# A nanobody interface with PdtaR

The target is PdtaR, a putative bacterial transcriptional regulatory protein. The site combines a helical face, a loop bearing an aspartate, and a largely nonpolar stretch that ends in another aspartate.

Target sequence: MKRILLVEDDKHLQFLIREELVDEGYEVVIAGDGIEAMSLLQAEDARNPDLIILDIRMPRMDGFETMGHILKSRVDSPIIIHSAFSGYKNHPLTMAADAYVVKSHDFTRLKATVSELLGAKDSVYPALVAQAV

Starting nanobody: QVQLVESGGGLVQAGGSLRLSCAASGILSDMKILAWYRQDPGKQRALVARIRPAGRTNYDDSVKGRFTISRDNAKNTVHLQMNSLKPEDTAVYYCNAFNIDLYLDYWGQGTQVTVSS

Folding the sequences together gives this model.
Amino acid sequence: MKRILLVEDDKHLQFLIREELVDEGYEVVIAGDGIEAMSLLQAEDARNPDLIILDIRMPRMDGFETMGHILKSRVDSPIIIHSAFSGYKNHPLTMAADAYVVKSHDFTRLKATVSELLGAKDSVYPALVAQAV
Amino acid sequence: QVQLVESGGGLVQAGGSLRLSCAASGILSDMKILAWYRQDPGKQRALVARIRPAGRTNYDDSVKGRFTISRDNAKNTVHLQMNSLKPEDTAVYYCNAFNIDLYLDYWGQGTQVTVSS
């Protein structure tokens, strides 16, 4: 079962997104801000999530600060930025995310992006080895 | 200050391979995201491949399965292995390093790759 870390401070949106992703067969772990997200990722017995969905505007530690910490850690999960604003696409750290999905009443785009990223798992693409044979 | 120097470009026949290398004169610490970009004449630089400090890679769709980015932090190098080259891959290729803490990009001078039919 694939595990998704959902980093989102809005309780209603946490519930809606979790329900959509659980219906797709995913395990969902929720963090309400970047501090809680990093605590979950750094726990000694923690299994790394297979994917991280990351909101930008959050109290205490926002999504870009959180992303900076994740990128400097040994956590190598794909990251979806899930933001109400398209304007963050120009932020320097956005280039390090695997996808940017603008928040919508319709979760079709988010779910499709999750499915695509969970299907593409190579940190080093093995086609180099296969083609060389 | 970080200086990036690309090497390994040149002329190659379609179907051939090249390996680009980028050496840094400063520290390419774990806090840097490394990438290769390419630029066609009259166009903006476009991302080809990116690698995170922990090793996760991303590729432009046009090069997936043919190109491989890698990093060697001990040698302060990043590489782009380019296989099954096509004439459409002809471009100037640029090494890029992004410092996560400073929000600064560093760019190499570029190296020409030319793929003939």

Residues are numbered sequentially along each chain, without an antibody numbering scheme. All structures and effects on binding come from computation, and none has been measured. Each variant is compared with the template, the best design up to that point.

## CDR2 and the neighbouring CDR3 contacts

The binder's Gly55 to Lys scores far below the starting template. Gly55 only grazes the target's Asp76, and the variant has no reliably placed complex. Glycine may permit a tight turn or a close approach that lysine cannot, even with an acid nearby.

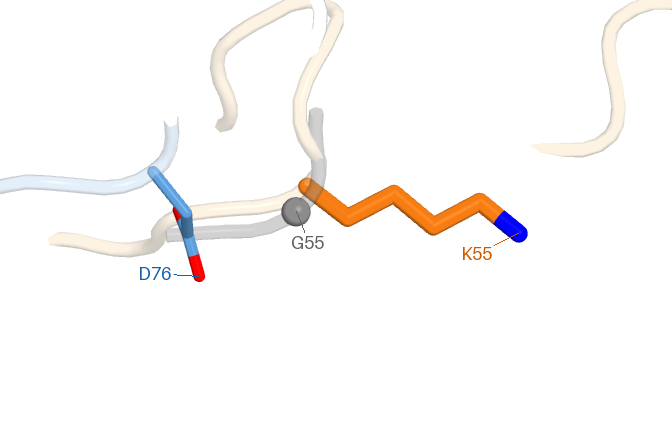
Gly55 to Lys near the target's Asp76, with the old side chain gray, the new one orange and target residues blue. Here and below, any dashes link polar atoms that lie close in one sampled model; some don't hold up in repeat predictions, and the text doesn't count them.

Arg56 to Lys together with Tyr103 to Asp is predicted to be strongly deleterious. In the template, Arg56 lies against the target's Asp76 and Pro78 and forms a salt bridge with its Asp98, while Tyr103 rests on the target's His91 and Leu93. The variant gives no dependable model, and the two effects cannot be separated.

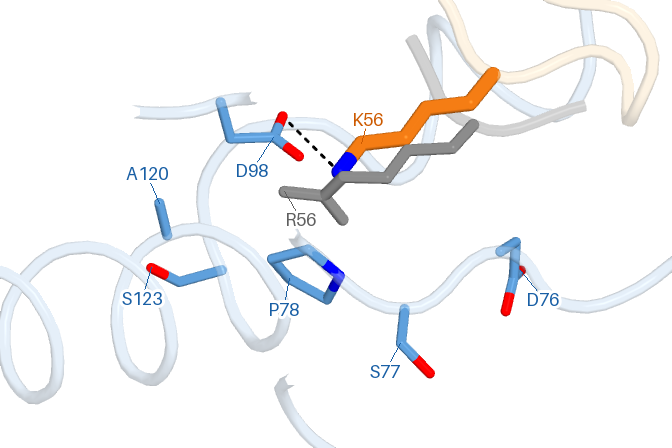
Arg56 to Lys among target residues including Asp76, Ser77, Pro78 and Asp98.

With Arg52 to Ala and Phe98 to Pro, predicted affinity decreases sharply. Arg52 normally touches the target's Leu71 and Ile79, hydrogen-bonds to its backbone and pairs with its Asp98. The binder's Phe98 covers the target's Pro92 and Leu93. Both replacements remove bulk, and either could explain why no convincing complex emerges.

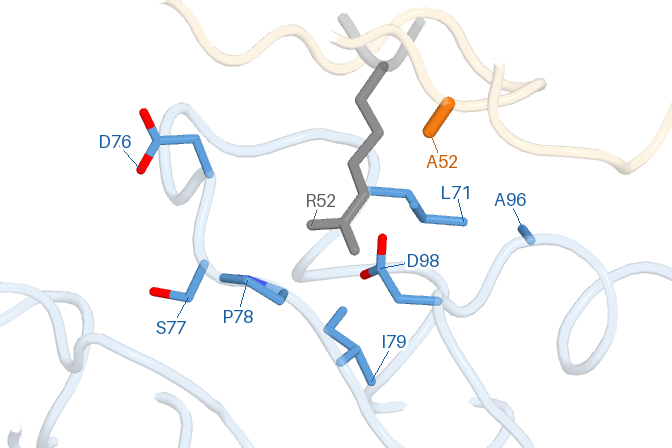
Arg52 to Ala beside target residues including Leu71, Asp76, Ile79 and Asp98.

Combining Arg50 to His with Ile100 to Met also scores far below the template. Arg50 hydrogen-bonds to the backbone of the target's Met95 and Ala96, and Ile100 sits against the target helix at Gly68, Leu71 and Lys72. Histidine may lack the necessary reach, but the variant's placement is too uncertain to assign a cause.

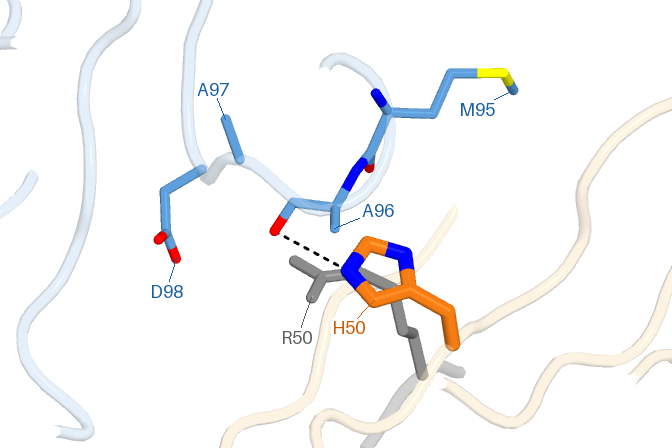
Arg50 to His by the target's Met95, Ala96, Ala97 and Asp98.

## Facing Lys72 and the His91–Asp98 stretch

Met31 to Tyr with Asp105 to Ser is predicted to be beneficial. Tyrosine leans on the target's Lys72 as methionine does, and position 105 has no stable target contact in either form. Elsewhere, the binder's Ile33 gains contact with the target's Met95, and Arg50 gains a salt bridge to the target's Asp98. These gains may explain the result, though neither replacement can be credited alone. Both pass into the new template.

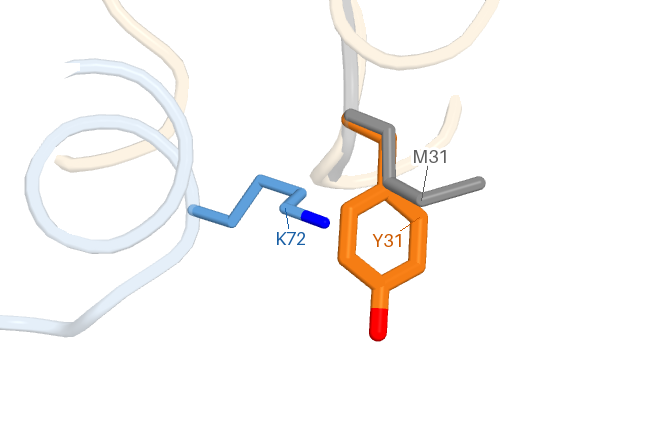
Met31 to Tyr against the target's Lys72.

When Tyr31 to Glu accompanies Arg50 to Asp, the modelled interface deteriorates severely. Tyr31 contacts the target's Lys72, and Arg50 engages the target backbone from Met95 to Ala97 as well as Asp98. No trustworthy arrangement is found for the variant. An acid at position 50 would plausibly repel that aspartate, although the glutamate may also contribute.

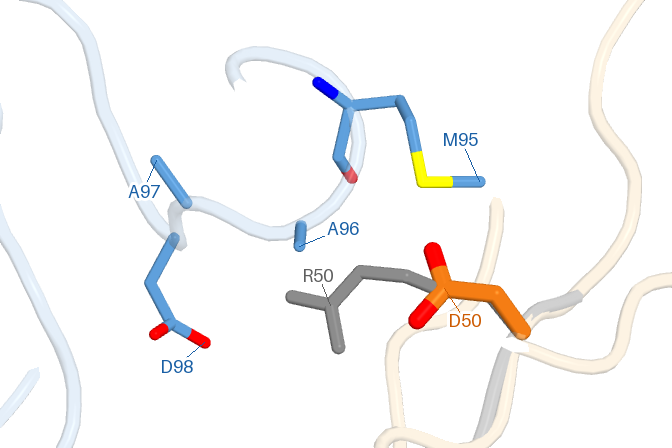
Arg50 to Asp near target residues Met95 to Asp98, with the variant laid onto the template's pose.

Tyr103 to Met scores below the template. The ring spans the target's His91, Pro92 and Leu93, whereas methionine reaches only Leu93. The Ile33 contact with Met95 and the Arg50 salt bridge also disappear, suggesting that this side chain helps seat the rest of the binder.

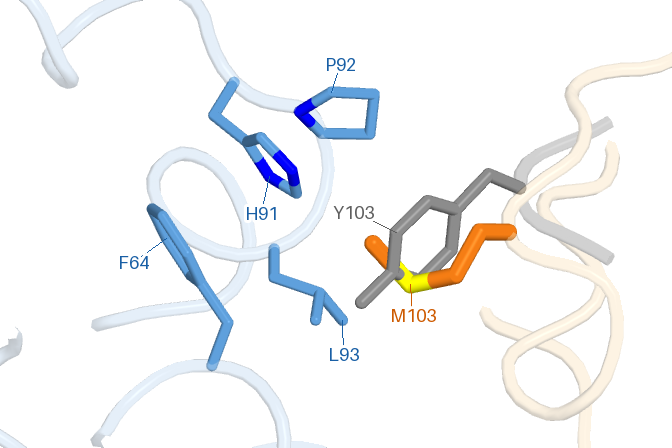
Tyr103 to Met near the target's Phe64, His91, Pro92 and Leu93.

Predicted affinity decreases with Tyr31 to His plus Tyr103 to Phe. Histidine still meets the target's Lys72, and phenylalanine keeps the target's His91 and Leu93 but loses Pro92. The same Ile33 contact and Arg50 salt bridge are lost, and either replacement could be responsible.

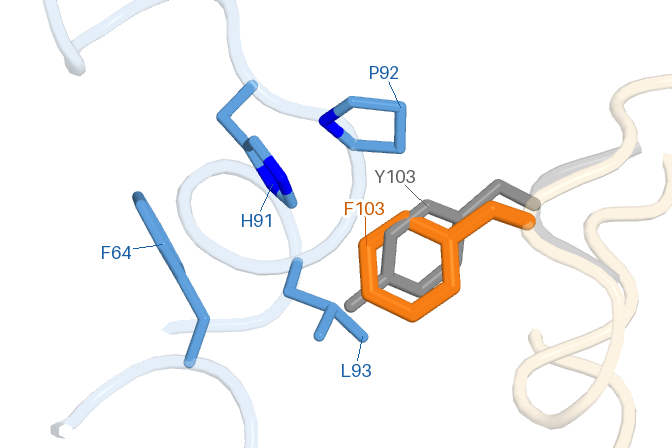
Tyr103 to Phe near the target's Phe64, His91, Pro92 and Leu93.

Arg50 to Phe alone is predicted to be highly deleterious. The ring still lies on the target's Met95 and Ala96, but it can supply neither the backbone hydrogen bonds nor the salt bridge to Asp98. The binder shifts, and Ile33 leaves Met95. Packing appears to be a poor substitute for arginine's polar interactions here.

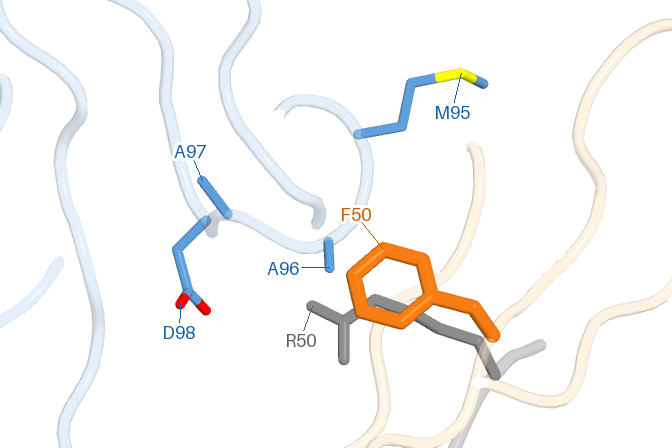
Arg50 to Phe by the target's Met95, Ala96, Ala97 and Asp98.

## CDR1 and the loops across the interface

With Leu28 to Pro, predicted affinity increases. Neither side chain makes lasting contact with the target, so direct contacts do not explain the gain. The binder's position shifts, perhaps because proline restricts the shape of CDR1. Pro28 joins the template.

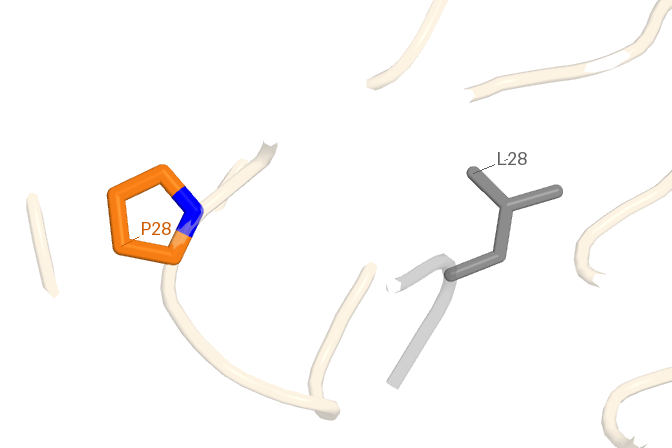
Leu28 to Pro, with the old binder laid onto the new pose and no target residue close enough to draw.

Arg56 to Lys, now on its own, scores far below this template. Lysine keeps the salt bridge to the target's Asp98 and hydrogen-bonds to the backbone of Asp76 and Ser77, but no longer packs against Pro78 or Asp98. As the binder moves, Ile33 trades the target's Met95 for Leu71, and Arg52 loses its bonds to Asp76 and Ser77. Arginine's broad, flat guanidinium group seems to matter beyond its charge.

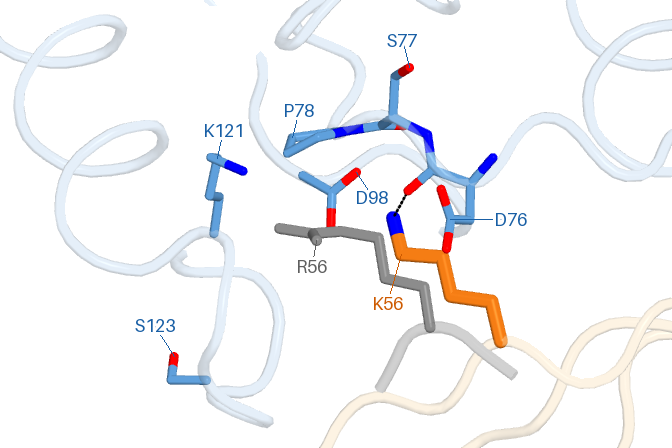
Arg56 to Lys among target residues including Asp76, Ser77, Pro78 and Asp98.

The modelled interface deteriorates with Tyr103 to Arg. Arginine touches the target's His91 and Leu93, just as tyrosine does in this template, but the binder settles differently. Ile33 loses the target's Met95, Arg50 its salt bridge, and Arg52 its contact with the target's Ile79. The cost therefore seems to arise away from the replaced residue.

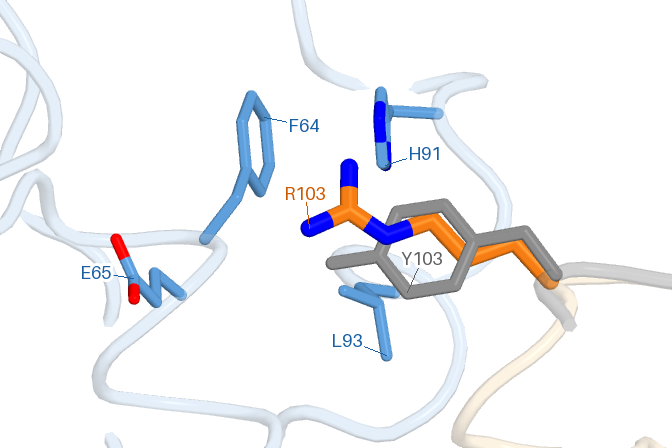
Tyr103 to Arg near the target's Phe64, Glu65, His91 and Leu93.

The binder's Phe98 to Val scores above the template. Valine retains the target's Pro92 and Met95 and gives up Leu93, which the binder's Ile100 takes over as the pose adjusts. Ile33 also reaches the target's Ala96, and Asp101 packs against its Lys72. The smaller side chain probably lets its neighbours approach more closely. Val98 is carried forward.

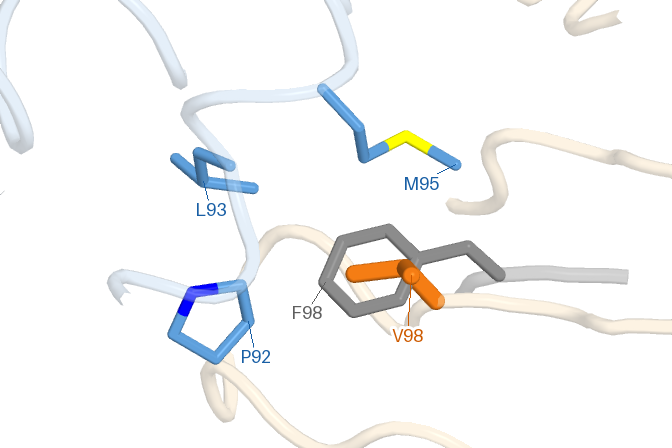
Phe98 to Val against the target's Pro92, Leu93 and Met95.

Tyr31 to Asp is predicted to be neutral, and the template keeps tyrosine. Aspartate maintains contact with the target's Lys72 and adds a salt bridge. The cost of removing water from the charges, or the loss of the ring's surface, may cancel that benefit.

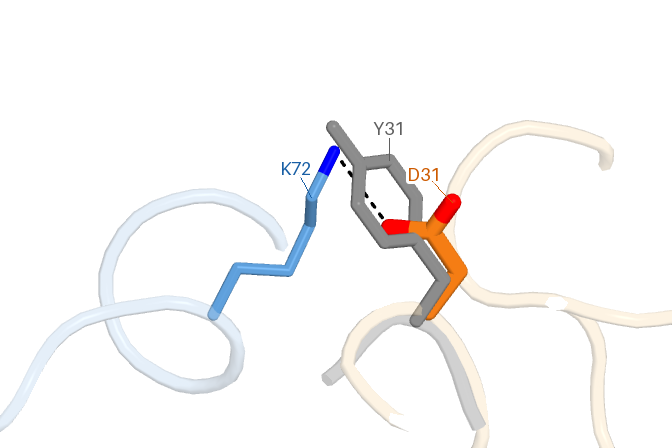
Tyr31 to Asp beside the target's Lys72.

Tyr103 to Phe alone lowers predicted affinity. The ring keeps the target's His91 and Leu93 but exchanges Pro92 for Phe64. Other CDR3 packing loosens too: Val98 leaves the target's Met95, Ile100 its Leu93, and Asp101 its Lys72. The hydroxyl may help position the ring, although no hydrogen bond from it to the target is apparent.

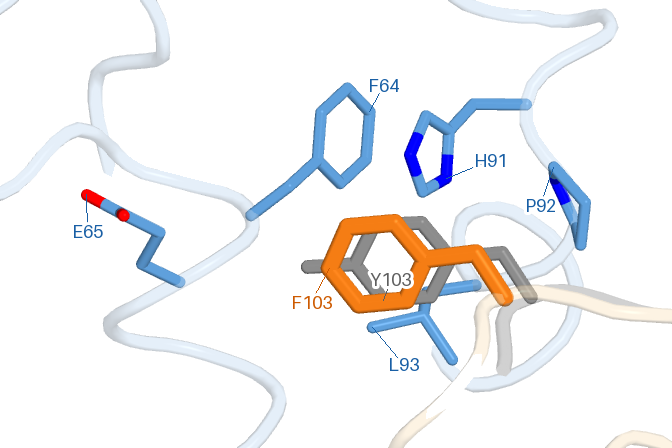
Tyr103 to Phe among the target's Phe64, Glu65, His91, Pro92 and Leu93.

## CDR2 at the target's aspartates

Arg52 to Leu is predicted to be deleterious. Leucine touches the target's Leu71 and Ala96 but forfeits Ile79, the backbone hydrogen bonds, and the salt bridges to Asp76 and Asp98. The binder's Ile33 and Ala54 also lose contacts. Arg56 forms new bonds to the target's Asp76 and Ser77, which may partly cushion the loss.

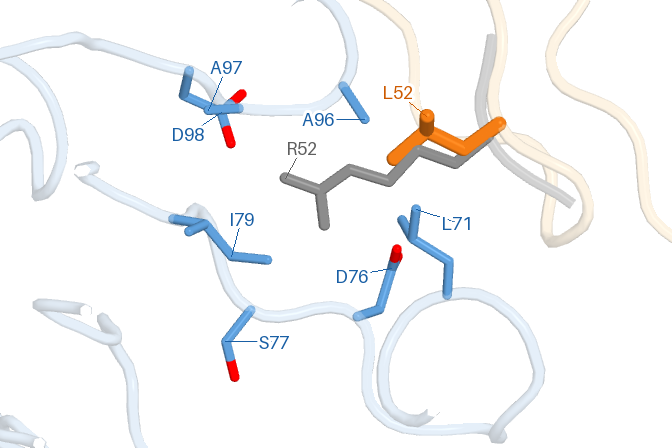
Arg52 to Leu beside target residues including Leu71, Asp76, Ile79 and Asp98.

Arg56 to Lys, made in the Val98 template, again produces a large decrease in predicted affinity. Lysine retains only packing against the target's Asp76, losing Pro78 and the salt bridge to Asp98. The binder shifts, bringing Tyr103 onto the target's Phe64 while Ile33 and Arg50 lose packing around its Met95. This supports a role for Arg56 in holding the overall orientation.

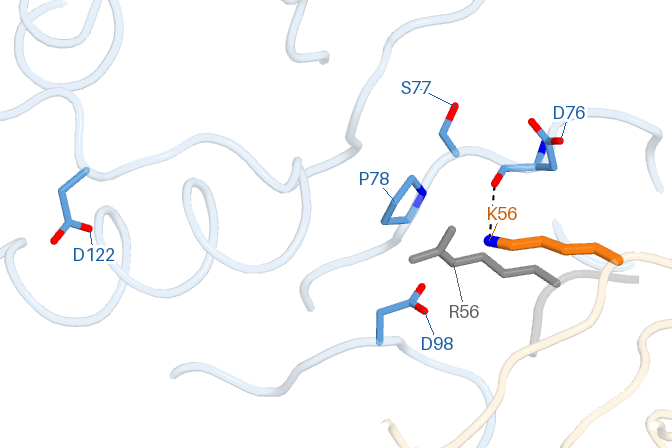
Arg56 to Lys near target residues including Asp76, Ser77, Pro78 and Asp98.

## The assembled interface

The best design carries Leu28 to Pro, Met31 to Tyr, Phe98 to Val and Asp105 to Ser. It scores far above the starting nanobody, and its interface is modelled with confidence.

Final nanobody: QVQLVESGGGLVQAGGSLRLSCAASGIPSDYKILAWYRQDPGKQRALVARIRPAGRTNYDDSVKGRFTISRDNAKNTVHLQMNSLKPEDTAVYYCNAVNIDLYLSYWGQGTQVTVSS

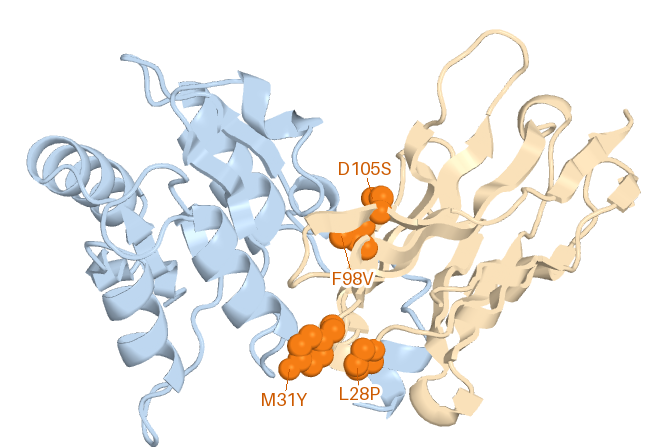
The final complex, with the target pale blue, the binder pale orange and side chains that differ from the start as orange spheres.

The predictions favor arginines at binder positions 50, 52 and 56. All pair with the target's Asp98 while packing against nearby residues and hydrogen-bonding to the target, and Arg52 also pairs with Asp76. Phenylalanine at 50, leucine at 52 and even lysine at 56 are best avoided, as is lysine in place of Gly55.

On the target's Pro92–Ala96 surface, the models favor compact nonpolar packing from the binder's Ile33, Val98 and Ile100, with valine preferred to phenylalanine at 98. Position 103 does best with tyrosine across the target's His91, Pro92 and Leu93, ahead of methionine, arginine or phenylalanine. The binder's Asp101 pairs with the target's Lys72, and position 31 accepts either tyrosine or aspartate there, with no predicted gain from the added charge. Away from direct contact, proline is favored at binder position 28.